Biochemist: The target is a bacterial calpastatin.

Target sequence: MNTDDTLKRFLEAQANDYTTALAEMKNGRKQSHWIWYIFPQIAGLGFSEMAKYYSIRDLNEATAYLNHPVLGSRLIEITRTLLQIDGKTATQIMGTPDDLKLRSCMTLFSQVPGADPVFQAVIDKLFAGAPDRRTLDKLKIG

Starting minibinder: QPSPAARRAELRRALRRLYRRLEDLRRELKQVRASSRRPSGGARRRERELERRAPNAIDDIVDLEGYLQ

A model of the two together, with the target as the first chain:
Amino acid sequence: MNTDDTLKRFLEAQANDYTTALAEMKNGRKQSHWIWYIFPQIAGLGFSEMAKYYSIRDLNEATAYLNHPVLGSRLIEITRTLLQIDGKTATQIMGTPDDLKLRSCMTLFSQVPGADPVFQAVIDKLFAGAPDRRTLDKLKIG
Amino acid sequence: QPSPAARRAELRRALRRLYRRLEDLRRELKQVRASSRRPSGGARRRERELERRAPNAIDDIVDLEGYLQ
């Protein structure tokens, strides 16, 4: 099975929303609904239809996501943009539950071998270096 | 950094706000539909936006309840 075929759902969802999501992060506050496919999290954490559909199955799929020329580049770009926001908590930027989903996403992608250090940098800055334990448990790490 | 009990209390307050938002969205959608016998383009656009926002709020509620389990 081609990994591009399994990741197509993210490309389709982001075709309409990525530019908006990036602009909102540049302005320091999430204002519309895009968390599930812009900052995806490991399967088994969310129970909504959106959370299930856009969940990342395992570390192999997370790796394929980061290696994807569009999806990986976008995730790094928007994460770097978010990291530049000063003077706000994750809750002030993202709202709840999206602040919790951000932490889960950063934890997941920080575990990809060779991953850009930006994911850990967000955990350090916005979450006091404390990764999402539930994500680590799903990956059978720690 | 907030204690585990303080974090749970904040999440419960957030959950109550999401439920209130959902009820407000449903009420506004009902009002828009009831007030239009021949909807304008603006009224149709507002109806479609509200129809999109309500399921998003439901998804947020479901996901937040999962964090409180």
């Amino acid at each position: 099975m081609n990994t591009d075929d399994t990741l197509k759902r993210f490309l389709e969802a982001q075709a309409n929303d990525y530019t908006t999501a990036l602009a909102e992060m540049k302005n320091g506050r999430k204002q519309s609904h895009w968390i599930w496919y812009i900052f995806p999290q490991i399967a088994g954490l969310g129970f909504s239809e959106m959370a299930k559909y856009y969940s990342i199955r395992d570390l192999n799929e997370a790796t394929a996501y980061l290696n994807h020329p569009v999806l990986g580049s976008r995730l790094i770009e928007i994460t770097r943009t978010l990291l530049q926001i000063d003077g706000k908590t994750a809750t002030q930027i993202m709202g709840t539950p999206d602040d919790l989903k951000l932490r889960s996403c950063m934890t997941l992608f920080s575990q990809v071998p060779g991953a850009d250090p930006v994911f850990q940098a967000v955990i350090d800055k916005l979450f006091a270096g404390a990764p999402d334990r539930r994500t680590l448990d799903k990956l059978k790490i720690g | 950094q907030p204690s585990p009990a303080a974090r749970r209390a904040e999440l419960r307050r957030a959950l109550r706000r999401l439920y209130r938002r959902l009820e407000d969205l449903r009420r506004e959608l009902k009002q828009v539909r009831a007030s239009s016998r021949r909807p304008s383009g603006g009224a149709r656009r507002r109806e479609r936006e509200l129809e999109r926002r309500a399921p998003n709020a439901i998804d947020d509620i479901v996901d937040l309840e999962g964090y409180l389990q």

Every structure and verdict here comes from prediction, not from measured binding.

Round one changes the binder by Glu10Arg + Asn56Asp + Asp59Ala + Gly66Ala. What happens?

Structural biologist: Glu10 has no steady contact. Asn56 rests on target His33, Asp59 on target Trp36, Ser48 and Met50, and Gly66 grazes target Phe47. The calculation favors the swaps, and all four carry forward. Arg10 hydrogen-bonds to target Thr91, while Asp56, Ala59 and Ala66 lie against target His33, Trp36 and Phe47, respectively. Binder Tyr67 loses a hydrogen bond to target Gln41. The added contacts may explain the gain, but no swap is isolated.

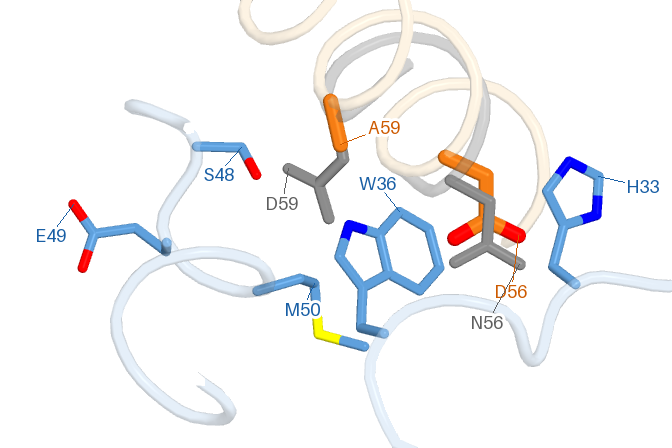
Asp59Ala + Asn56Asp near target His33, Trp36, Ser48 and Met50, with old side chains gray, new ones orange and target residues blue. Throughout, dashed lines are the polar contacts of just the one model drawn; the description keeps to bonds found in a majority of the models.

Biochemist: What about Leu25Phe + Tyr67Glu?

Structural biologist: Leu25 has no regular partner, whereas Tyr67 lies against target Leu100 and Arg134 and hydrogen-bonds to target Ser104, Arg134 and the Leu100 backbone. The pair is predicted to bind far more weakly and is dropped. No reliable pose emerges; losing the aromatic ring is a plausible cause.

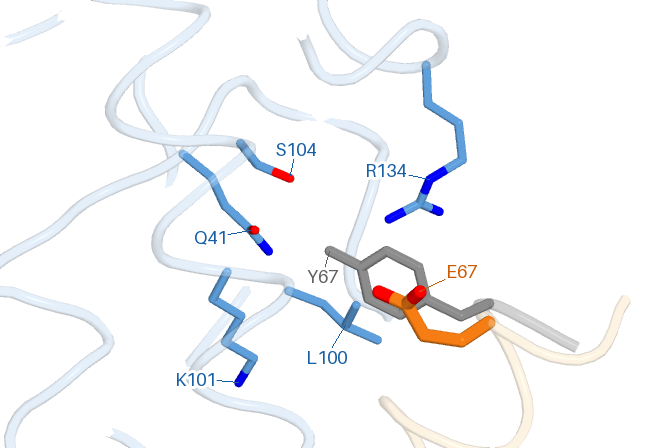
Tyr67Glu overlaid on the earlier pose, near target Leu100, Ser104 and Arg134.

Biochemist: And Gln31Glu + Ala59Phe + Asp60Asn + Tyr67Arg?

Structural biologist: Besides that tyrosine, this replaces Ala59 on target Trp36, Asp60 on target Pro97 near the like-charged Asp98, and Gln31, which lacks steady contact. It is strongly disfavored by the calculation, which cannot place the binder confidently. Phenylalanine may be too bulky, or the tyrosine may be missed.

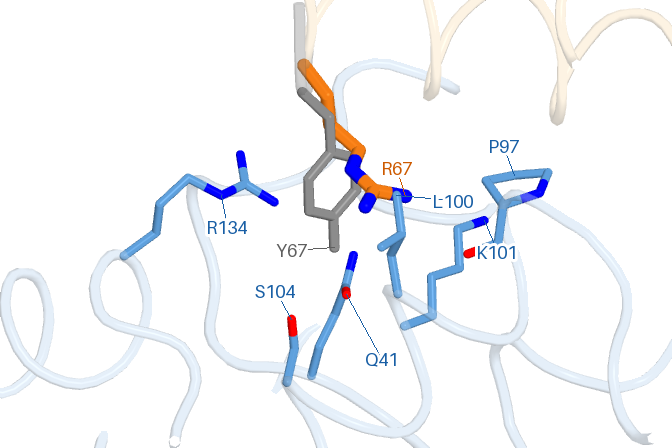
Tyr67Arg overlaid on the earlier pose, near target Leu100, Lys101 and Arg134.

Biochemist: Round four is Arg53Ala + Asp60Thr + Tyr67Glu.

Structural biologist: Arg53 makes no lasting contact; Asp60 and Tyr67 sit as before. By the model, binding is much less likely, with no dependable pose. Tyr67Glu is again a suspect, though not the only one.

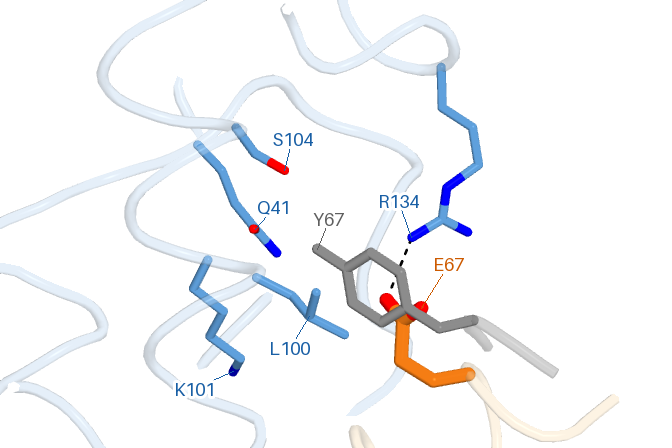
Tyr67Glu beside target Leu100, Ser104 and Arg134.

Biochemist: How does Arg10Glu + Asp60Asn + Tyr67Val fare?

Structural biologist: The old residues' target partners include Thr91, Pro97 and Leu100, respectively. The set is predicted to be harmful, and its placement is uncertain. With three contacting residues changed, the cause cannot be separated.

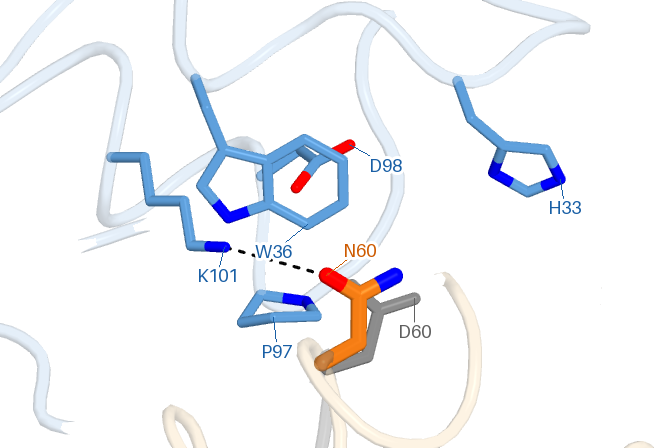
Asp60Asn beside target Pro97, Asp98 and Lys101.

Biochemist: What does Arg52Met do alone?

Structural biologist: Arg52 has no steady target contact in this design. The variant is predicted to bind more weakly and has no trustworthy pose. The contacts don't explain why.

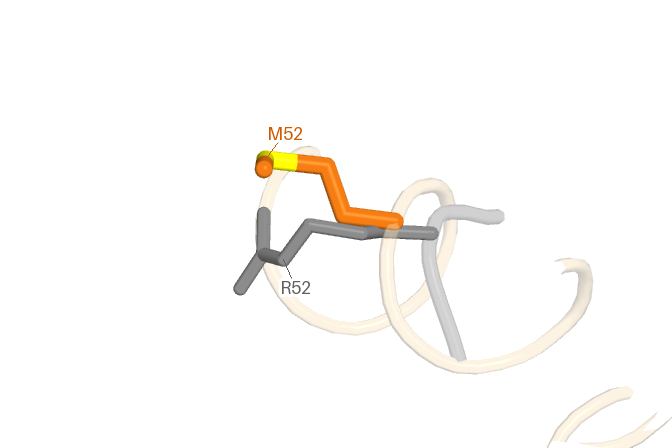
Arg52Met, with no target residue close enough to draw.

Biochemist: And Ala66Leu?

Structural biologist: Ala66 sits against target Phe47. The calculation strongly disfavors leucine and finds no convincing complex. Probably a methyl group fits here and a larger, branched side chain does not. Round one's variant remains the best design so far.

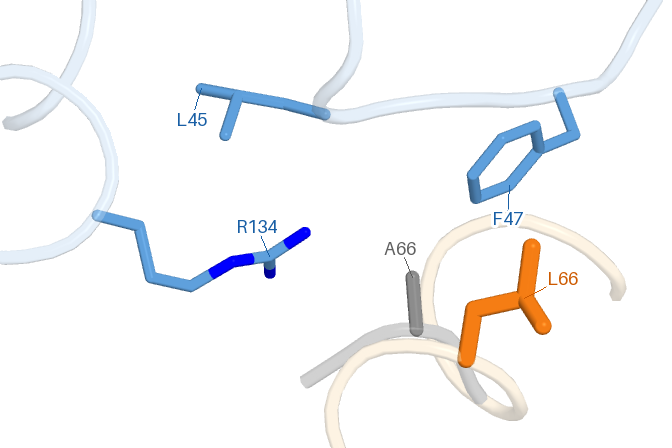
Ala66Leu beside target Leu45, Phe47 and Arg134.

Biochemist: Round eight brings Arg21Glu + Ser35Ala + Arg53Ala.

Structural biologist: None of the three old residues touches the target consistently. This variant is predicted to bind more tightly and becomes the best design so far. Ala53 now meets target His33. Binder Arg17 gains a hydrogen bond to the target's Thr96 backbone, and binder Asp56 gains one to target His33. Target Lys101 switches its salt bridge from binder Asp63 to Asp60, and Asp63 also loses its hydrogen bond to target Trp36. A smaller residue at 53 may let the second helix settle differently, but the credit belongs to the set.

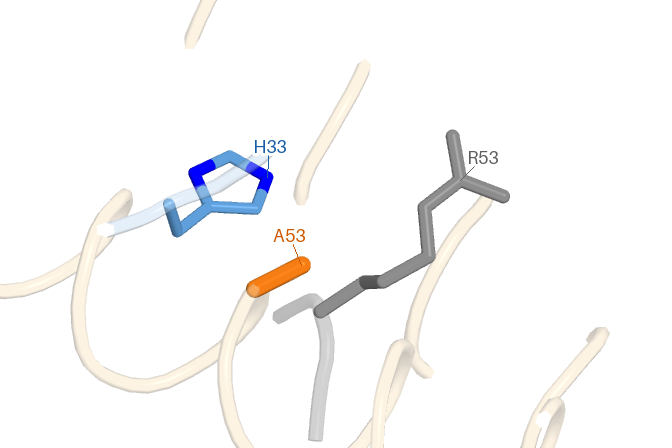
Arg53Ala beside target His33.

Biochemist: What does Arg52Met do on this background?

Structural biologist: Here Arg52 forms a salt bridge with target Asp17. The swap is predicted to be very harmful, leaving no reliable pose. Neutral methionine cannot keep that bridge, though its earlier setback, without a steady bridge to lose, suggests arginine contributes something more.

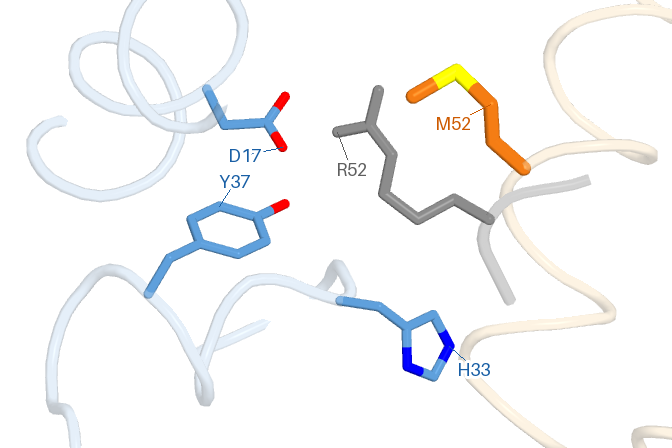
Arg52Met beside target Asp17, His33 and Tyr37.

Biochemist: How about Asp63His?

Structural biologist: Asp63 nestles against a target loop at Gly46, hydrogen-bonding to the loop's Phe47 and Ser48 backbone and the Ser48 side chain. The histidine variant is far less likely to bind, by the model, and its position is unresolved. A compact carboxylate suits backbone amides and a hydroxyl, and a ring probably cannot copy that arrangement.

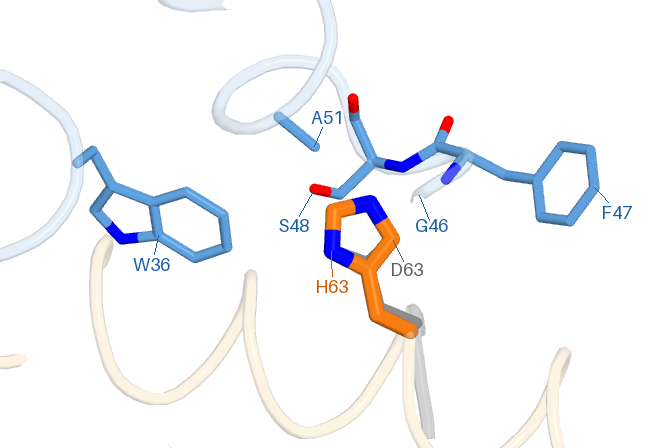
Asp63His overlaid on the earlier pose, near target Gly46, Phe47 and Ser48.

Biochemist: Next is Arg17Gln + Arg52Ser.

Structural biologist: Arg17 reaches the target's Thr96 backbone, and Arg52 pairs with target Asp17. Predicted binding is much weaker, without a credible pose. The shorter, neutral side chains may fail to span those gaps.

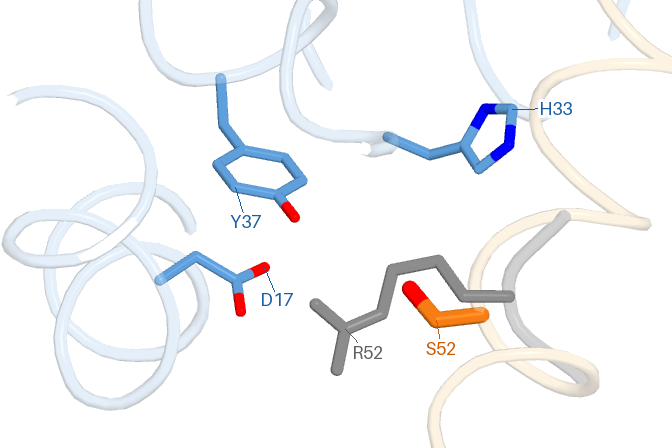
Arg52Ser overlaid on the earlier pose, near target Asp17, His33 and Tyr37.

Biochemist: And Gln1Leu, at the binder's amino terminus?

Structural biologist: Gln1 hydrogen-bonds to the backbone of target Phe127. Leucine is heavily disfavored by the calculation and finds no steady partner. Binder Asp56 loses its hydrogen bond to target His33, and binder Asp60 its bridge to target Lys101. Binder Asp63 leaves target Gly46 and regains target Trp36 and Lys101. This reverses much of round eight's rearrangement, which may be the cost, though why a terminal swap does so is unclear.

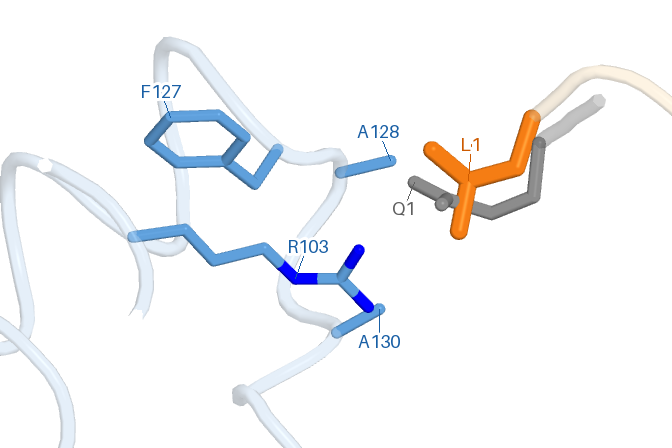
Gln1Leu beside target Arg103, Phe127 and Ala130.

Biochemist: Round thirteen is Pro55Leu.

Structural biologist: Pro55, in the second helix, only brushes target Met50. The swap is predicted to be helpful and is kept. Leucine makes equally little contact, so the interface doesn't explain the gain. Proline lacks the amide hydrogen that helices use, and replacing it may steady this one.

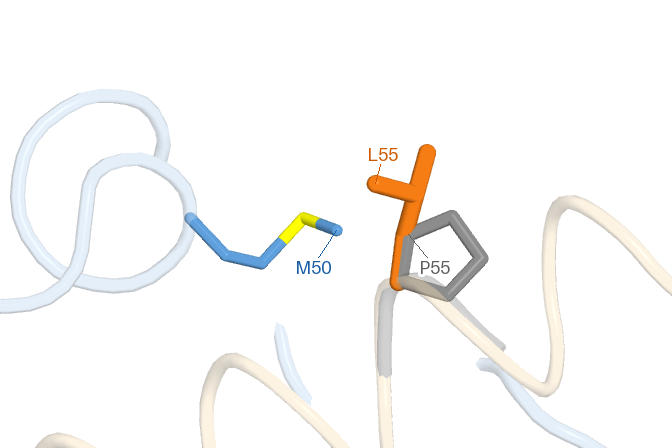
Pro55Leu beside target Met50.

Biochemist: What of Arg17Trp + Leu18Trp + Arg52Glu + Ala53Thr?

Structural biologist: Arg17 bonds to the target's Thr96 backbone, and Leu18 skims target Pro97. Arg52 and Ala53 touch target His33, with Arg52 also bridging to target Asp17. The model makes binding far less likely and offers no firm pose. Glutamate could repel target Asp17, and two tryptophans could crowd the target's Thr96 loop.

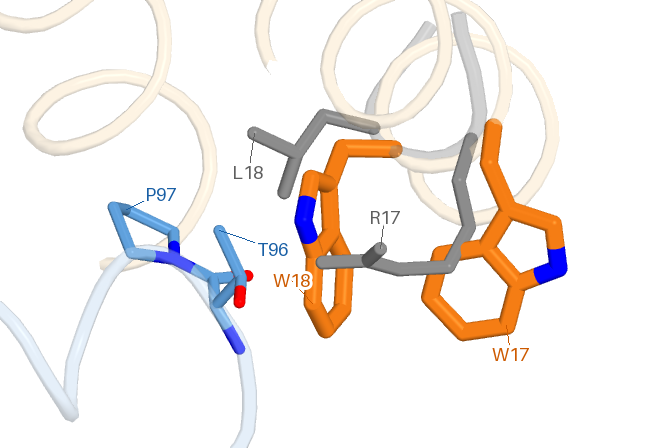
Leu18Trp + Arg17Trp overlaid on the earlier pose, near target Thr96 and Pro97.

Biochemist: And Gln31Glu + Arg37Asp + Asp60Thr + Tyr67Glu?

Structural biologist: Gln31 and Arg37 lack steady partners. Asp60 touches target Pro97 and pairs with target Lys101, while Tyr67 now just leans on target Arg134. The combination is predicted to be very harmful, and no clear complex results. Losing the bridge and the ring could each contribute.

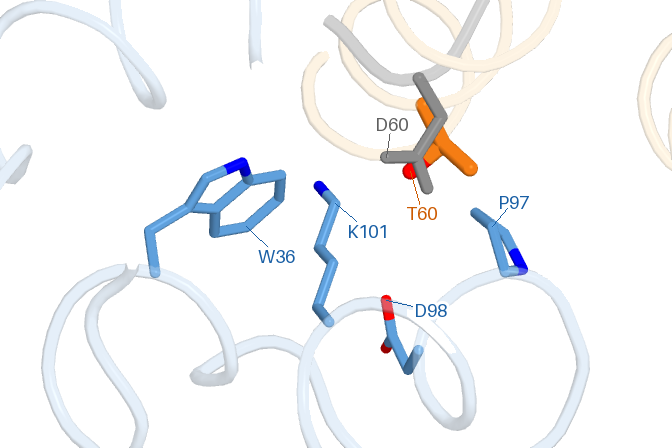
Asp60Thr beside target Pro97, Asp98 and Lys101.

Biochemist: Round sixteen tries Glu49Asp + Asp56Asn + Ala59Phe + Tyr67Arg.

Structural biologist: Glu49 has no stable contact. Asp56 hydrogen-bonds to target His33 and Trp36, Ala59 touches target Trp36 and Met50, and Tyr67 meets target Arg134. The calculation strongly disfavors the set and leaves the pose undetermined. Crowding at 59, or arginine facing a target arginine, might be responsible.

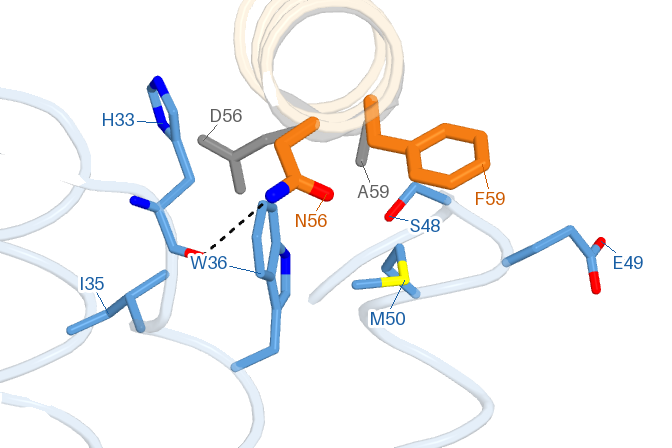
Asp56Asn + Ala59Phe beside target His33, Trp36 and Met50.

Biochemist: What happens with Arg7Leu + Glu23Pro?

Structural biologist: Both positions are in the first helix, currently without steady target contact. The pair is predicted to bind more tightly and carries forward. Leu7 settles against target Leu100, Pro23 has no regular partner, and binder Arg10 regains its hydrogen bond to target Thr91. Hydrophobic contact between the leucines is a plausible reason, but proline's share is unknown.

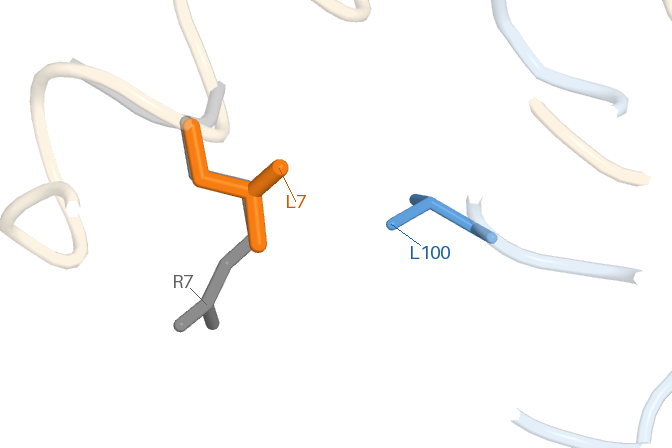
Arg7Leu beside target Leu100.

Biochemist: And Gln1Ile + Arg52Met + Asp56His + Asp63Ser?

Structural biologist: Gln1 touches target Ala130, Arg52 target Asp17 and His33, Asp56 target His33 and Trp36, and Asp63 the target's Phe47 loop. Binding is predicted to be far weaker, with no reliable placement, so the set is dropped. Several polar links are probably lost together.

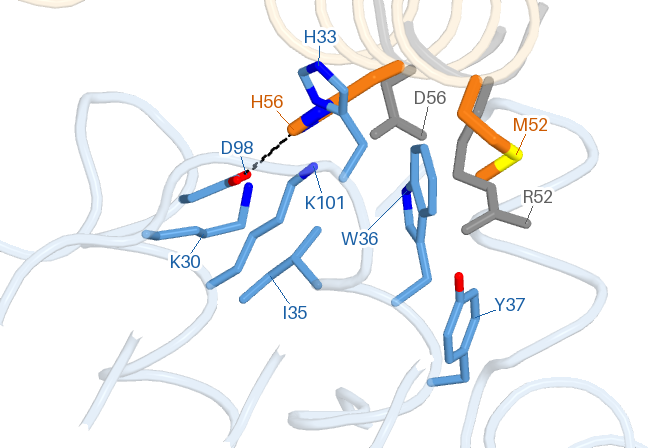
Asp56His + Arg52Met beside target His33, Trp36 and Tyr37.

Biochemist: Which design comes out best overall?

Structural biologist: Round seventeen's, which also carries the swaps from rounds one, eight and thirteen. The calculation strongly favors it over the start and models its interface confidently.

Its sequence: QPSPAALRARLRRALRRLYRELPDLRRELKQVRAASRRPSGGARRRERELERAALDAIADIVDLEAYLQ

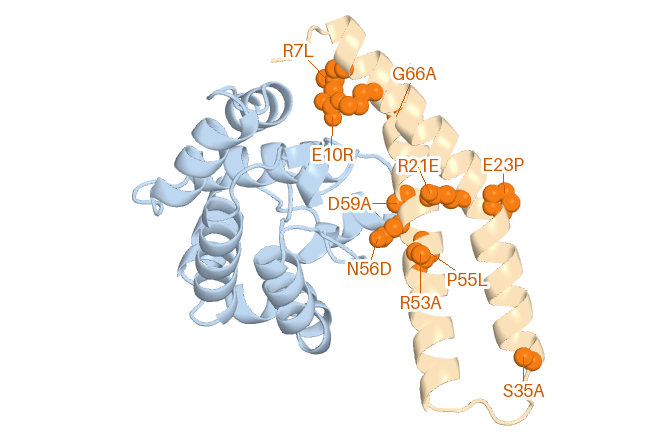
The whole final complex, with the target pale blue, the binder pale orange and side chains that differ from the start as orange spheres.

Biochemist: So what does this target want from a binder?

Structural biologist: The predictions favor three aspartates along the binder's second helix: Asp56 for target His33 and Trp36, Asp60 for target Lys101, and Asp63 for the target's Gly46 to Ser48 loop. Only Asp63 is probed alone. They also favor Arg52 opposite target Asp17, small alanines at 53, 59 and 66 against target rings, Tyr67 against target Arg134, and leucine over proline at 55. Binder Val62 and Leu64, never varied, cover target Phe47 and Pro97.

On the first helix, the favored design sets Leu7 and Leu11 against target Leu100, with Arg10 and Arg17 hydrogen-bonding to target Thr96. Arg10 also reaches target Thr91 and Asp99.

Single swaps argue against leucine at 1 or 66, methionine at 52 and histidine at 63. Every variant that replaces Tyr67 or Asp60, or puts phenylalanine at 59, is also disfavored by the calculation, although those swaps always come with others.